# Side-chain swaps in a minibinder against MotB

The target is the flagellar motor protein MotB from an unclassified Paraburkholderia, possibly a single domain of it: MVFLITEGKVELSTRCDDMKVVDSFDVLNPIAQGLQKDATGNVLVEGHTDSVPISTAKYVSNWELSSARAGAVVRYLVERGIEPHRLAAIGRADNFPLVAGNDAAARAANRRVAIVVQY

The starting design is a 72-residue minibinder: QYEKMTREEILKDPKLKKAFDNIAKAFGIDVDDVKEVNAAYAKEKDKDDDREIVALMFRFKDGSFLINLWPV

The binder's third strand pairs with the target strand running through Val113, Ile115 and Val117. Nearby lie the target's helical Val27 and Ile31, and its loop residue Leu98, which meets the binder's second helix. All structures and binding outcomes here are computed predictions, not measurements. Each trial modifies the template, meaning the best design so far.

## 1. I23V + F65L + P71L

Binder Ile23, in the second helix, touches target Leu98. Phe65, in the third strand, pairs with target Val117, and loop residue Pro71 only grazes target Arg111 and Arg112.

The modelled interface improves greatly, and this design becomes the template. Val23 and Leu65 keep their predecessors' contacts as the binder repositions. Leu71 lies against target Arg69, Arg111 and Arg112 and forms a backbone hydrogen bond with Arg111. Unlike proline, leucine has an amide hydrogen to donate, which may extend the strand pairing, though no swap is tested alone.

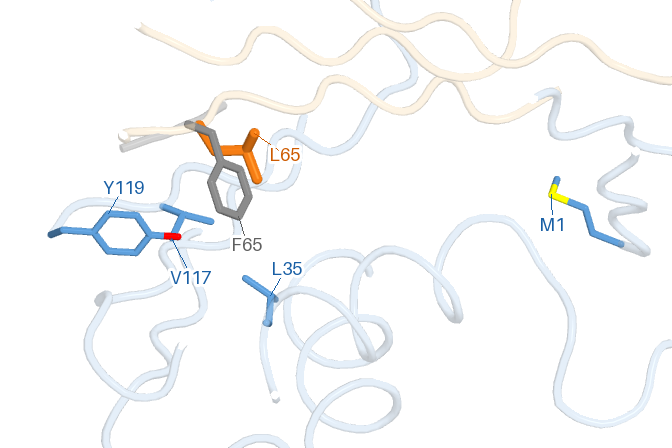
F65L near target Leu35, Val117 and Tyr119, with the old side chain gray, the new one orange and target residues blue. Only one of the repeated predictions is pictured each time, with dashes for its possible hydrogen bonds; the discussion ignores those that don't recur across predictions.

## 2. F27Y

Binder Phe27, in the second helix, rests against target Ala114.

The swap is computed to be favorable and is carried forward. Tyr27 touches target Leu98 and hydrogen-bonds to Arg112. The added hydroxyl probably helps by giving the arginine a polar partner while preserving the ring.

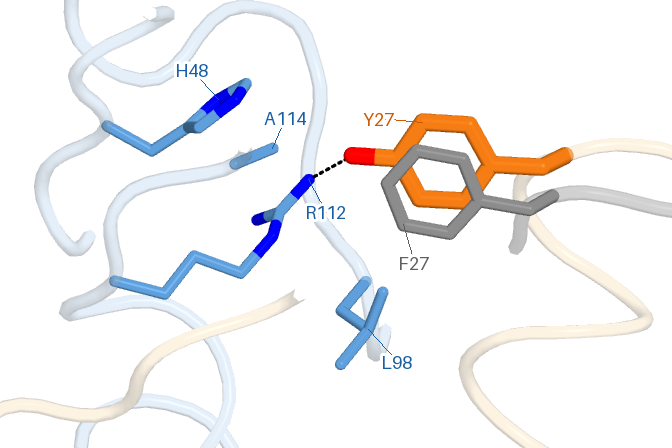
F27Y with target His48, Leu98, Arg112 and Ala114.

## 3. N22R + L66F + I67E

Binder Asn22, in the second helix, touches target Leu98 and Val99. In the third strand, Leu66 skims target Ala114 through Val116, while Ile67 contacts Ile31 and Ile115.

This design badly underperforms in silico. Arg22 loses Leu98, Phe66 meets Ala114 and Val116, and Glu67 keeps its backbone bond to Ile115 but not the side-chain packing. The binder moves, pulling its Tyr2 off target Val27 and Ile31. A charge among hydrophobic residues makes Glu67 the likeliest culprit.

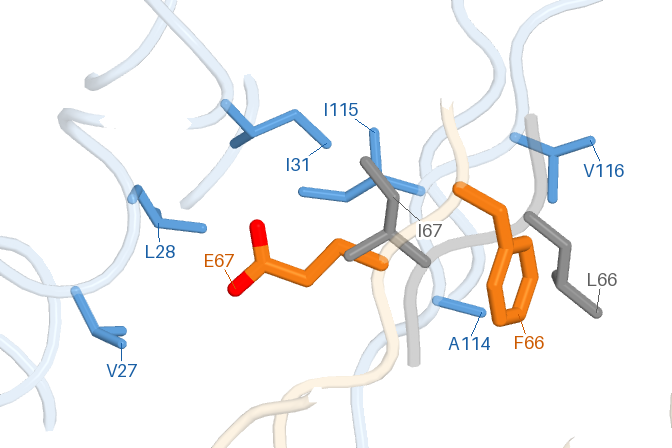
I67E + L66F with target Ile31, Ala114, Ile115 and Val116.

## 4. N22I + L71E

Binder Asn22 contacts target Leu98 and Val99, and Leu71 lies against target Arg69, Arg111 and Arg112.

The modelled interface is essentially unchanged, so the template stays. Ile22 keeps both neighbors. In a shifted arrangement, Glu71 retains the backbone bond and forms salt bridges with Arg69 and Arg111. These may merely offset lost packing and the cost of shedding water.

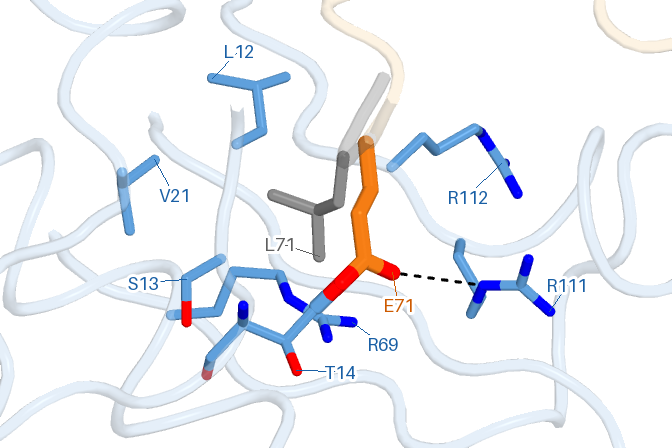
L71E with target Arg69, Arg111 and Arg112.

## 5. N22M + V23W + V72M

Binder Asn22 and Val23 both touch target Leu98, with Asn22 also reaching Val99. Terminal Val72 has no lasting partner.

The combination is computed to be strongly unfavorable. No reliable bound arrangement emerges, so contacts cannot explain the result. Tryptophan crowding the space beside Leu98 is one possibility.

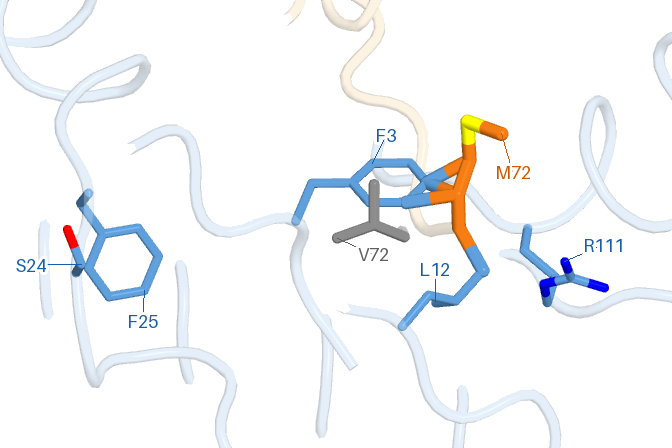
V72M with target Ser24, Phe25 and Arg111.

## 6. E44D + V72I

Binder loop residue Glu44 forms a salt bridge with target Lys9, while Val72 is largely free.

In silico, the design performs about as well as the template, which is retained. The binder shifts, Asp44 loses the bridge, and Ile72 meets target Val22. Either both contacts matter little or their effects cancel.

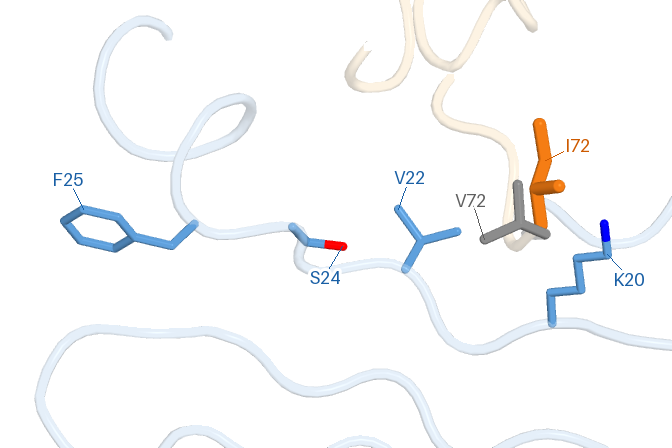
V72I with target Lys20, Val22, Ser24 and Phe25.

## 7. E44Q + W70E

Binder Glu44 pairs with target Lys9. Trp70, in the third strand, covers target Leu98 and Ala109 and hydrogen-bonds to the Ala109 backbone.

The modelled interface deteriorates sharply. Gln44 loses the bridge, Glu70 keeps only a contact with Ala109, and the displaced binder loses the backbone bond from Leu71 to target Arg111. Since losing the bridge was tolerated in trial 6, removing the indole probably does most of the damage.

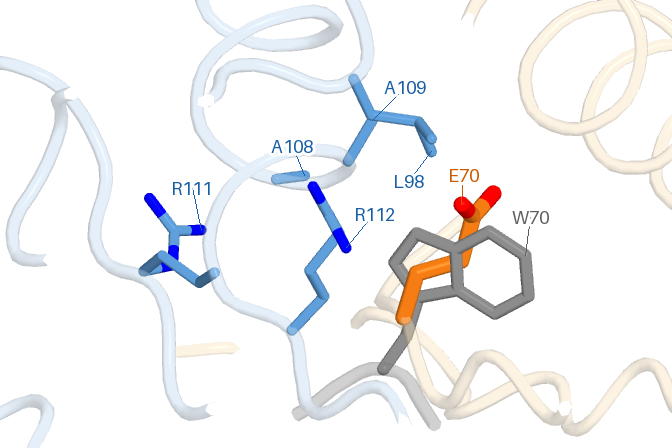
W70E with target Leu98, Ala109, Arg111 and Arg112.

## 8. A40D + L69I

Binder Ala40, in the first strand, just brushes target Val27. Leu69, in the third, touches target Leu28 and pairs with the Val113 backbone.

The pair outperforms the template in silico and replaces it. After a shift in position, both Asp40 and Ile69 contact Val27, Ile69 keeps its earlier partners, and binder Trp70 reaches target Arg112. Isoleucine's preference for strands may help, but the swaps cannot be separated.

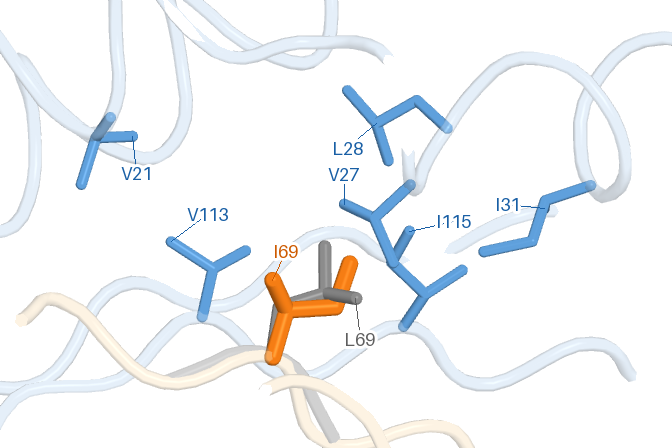
L69I with target Val27, Leu28, Val113 and Ile115.

## 9. V23Y

Binder Val23 sits against target Leu98.

The swap is computed to be highly unfavorable. Tyr23 still touches Leu98, but the binder moves and its Tyr2 loses packing against target Val27. Together with the tryptophan in trial 5, this suggests too little room for an aromatic ring.

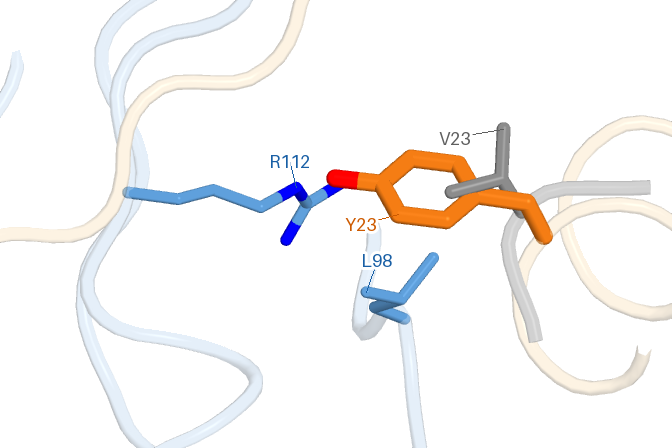
V23Y with target Leu98 and Arg112.

## 10. L71Y

Binder Leu71 now touches target Val21, Arg69 and Arg111, bonding to the Arg111 backbone.

The modelled interface deteriorates. Tyr71 exchanges all of these for a contact with target Lys20, and the repositioned binder loses Tyr2's hold on target Val27. The ring apparently fits poorly where leucine and glutamate both preserved the backbone bond.

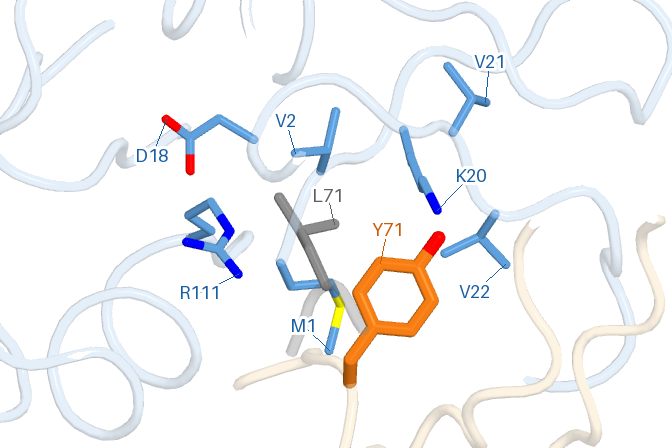
L71Y with target Lys20, Val21 and Arg111.

## 11. Y27Q + I69W

Binder Tyr27 touches target Leu98 and hydrogen-bonds to Arg112. Ile69 contacts target Val27 and Leu28 and pairs with Val113.

The design underperforms by a wide margin in silico. Gln27 keeps the hydrogen bond but loses Leu98. Trp69 spreads to target Ser24 and Val73, while the binder shifts and its Tyr2 loses Ile31 and the bond to target Val27. The indole may wedge the partners out of alignment, and the missing tyrosine ring may also cost.

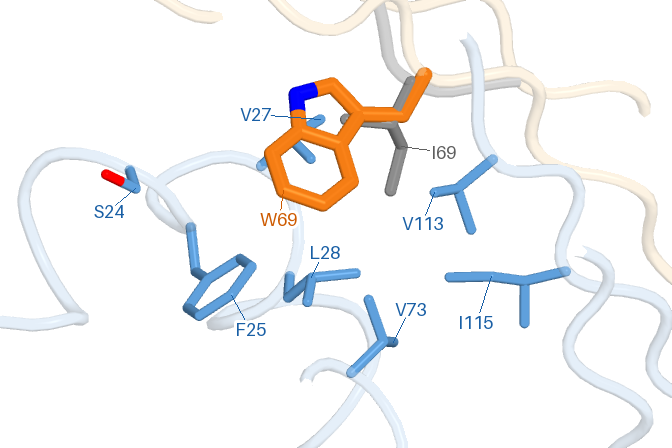
I69W with target Ser24, Val27, Leu28, Val73 and Val113.

## 12. Y27L + A55D

Binder Tyr27 spans target Leu98 and Arg112. Ala55, in the second strand, lightly touches target Val27.

These swaps are computed to be very unfavorable, and the binder cannot be placed with confidence. Leucine cannot supply the side-chain hydrogen bond, and aspartate may bury a charge, but neither explanation can be checked against contacts.

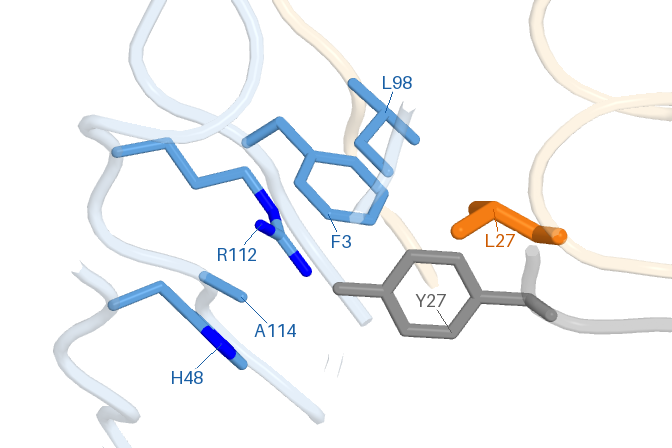
Y27L with target His48, Leu98, Arg112 and Ala114.

## 13. N22D + V72N

Binder Asn22 contacts target Leu98 and Val99, and Val72 grazes target Lys20.

The modelled interface improves, making this the new template. Asp22 keeps the same partners, and Asn72 only brushes target Lys20 and Asp23. Binder Tyr27 actually loses its contact with Leu98, and Trp70 its contact with target Arg112. The contacts do not explain the gain.

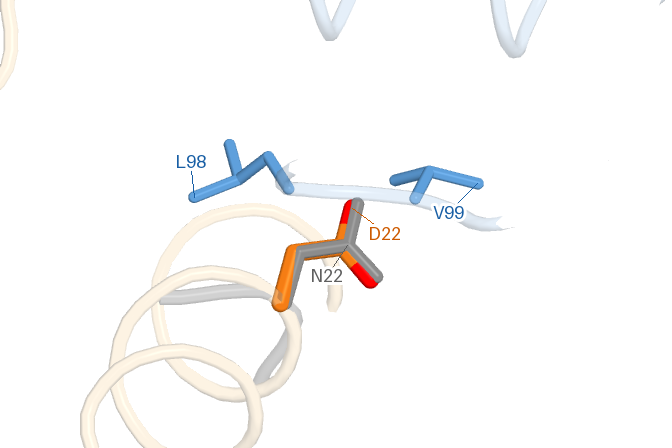
N22D with target Leu98 and Val99.

## 14. I67W + N68D

In the binder's third strand, Ile67 contacts target Ile31 and pairs with Ile115, while Asn68 hydrogen-bonds to target Arg112.

The pair falls far short of the template in silico. Trp67 reaches target Leu35 and Val117 but loses the backbone bond. Despite its complementary charge, Asp68 scarcely meets Arg112, and binder Tyr27 loses its bond to that arginine as the binder moves. Tryptophan's bulk plausibly disrupts the strand pairing.

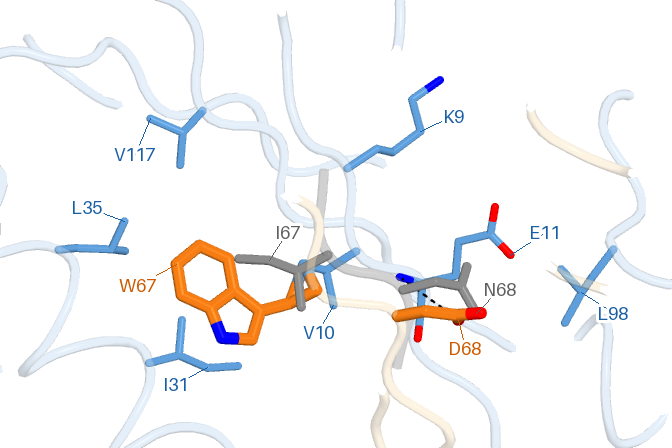
I67W + N68D with target Ile31, Leu35, Leu98 and Val117.

## 15. I69M + L71H

Binder Ile69 touches target Val27 and pairs with Val113. Leu71 lies against target Arg69 and Arg111 through Val113.

The modelled interface deteriorates severely. Yet both backbone bonds survive, Met69 adds packing against target Leu28, Val113 and Ile115, and His71 gains a hydrogen bond to the Arg112 backbone while losing Val113. These contacts offer no clear reason for so large a decline.

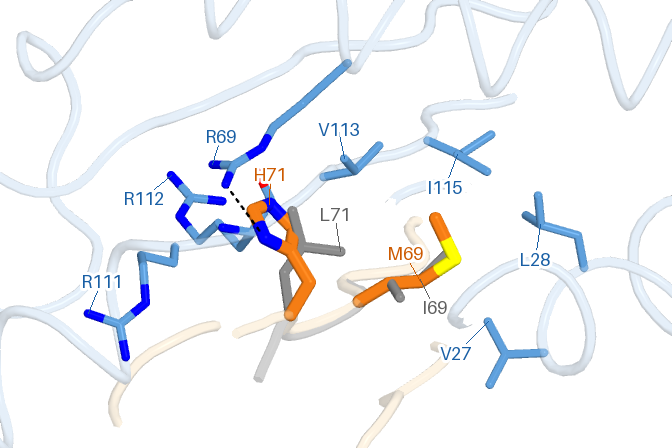
L71H + I69M with target Val27, Leu28, Arg69 and Arg111 through Val113.

## 16. Y2L + A26V

Binder loop residue Tyr2 contacts target Val27, Pro30 and Ile31 and hydrogen-bonds to the Val27 backbone. Ala26, in the second helix, touches target Leu98.

The combination is computed to be unfavorable. Leu2 retains only Ile31, Val26 still meets Leu98, and binder Asp22 loses target Val99. Losing tyrosine's reach and hydroxyl is a likely cause, though the larger valine may contribute.

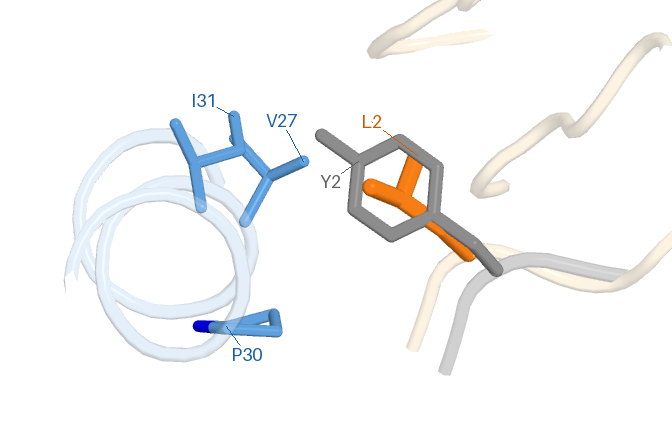
Y2L with target Val27, Pro30 and Ile31.

## What the target wants

The best design comes from trial 13 and greatly outperforms the starting design in silico, with a confidently predicted interface. It carries N22D + I23V + F27Y + A40D + F65L + L69I + P71L + V72N.

Its sequence is: QYEKMTREEILKDPKLKKAFDDVAKAYGIDVDDVKEVNADYAKEKDKDDDREIVALMFRFKDGSLLINIWLN

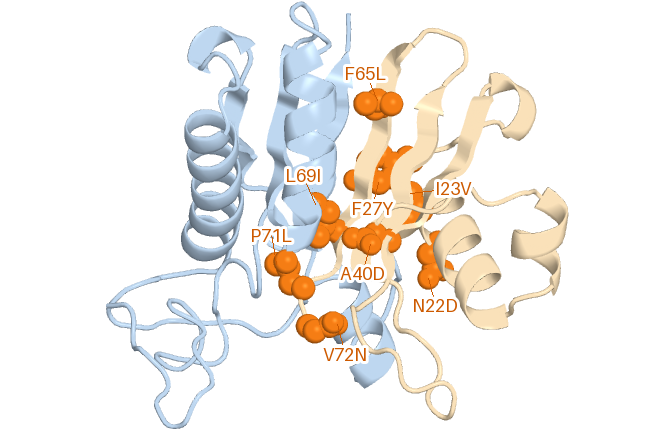
The final complex, with the target pale blue, the binder pale orange and side chains that differ from the start as orange spheres.

The predictions favor a binder strand whose positions 65, 67, 69 and 71 form backbone bonds with target Val117, Ile115, Val113 and Arg111, respectively. Medium-sized aliphatic side chains suit these positions: leucine at 65 and 71, isoleucine at 67 and 69. Glutamate also appears tolerable at 71, among the target's arginines.

Around that strand, the models favor binder Tyr27 and Asn68 as hydrogen-bond partners for target Arg112, Trp70 over target Leu98 and Ala109, and Tyr2 against the helix bearing target Val27. Compact residues at binder positions 23 and 26 sit beside Leu98. Asp22, Asp40 and Asn72 belong to favorable pairs, but their individual value is unknown.

The predictions argue against tyrosine at binder positions 23 and 71, each tested alone. Less certainly, they disfavor tryptophan at 23, 67 or 69, glutamate at 67 or 70, and removing the rings at 2 and 27. Extra contacts from larger side chains repeatedly accompany worse modelled interfaces, so preserving the strand pairing and the surrounding fit appears to matter more than adding bulk.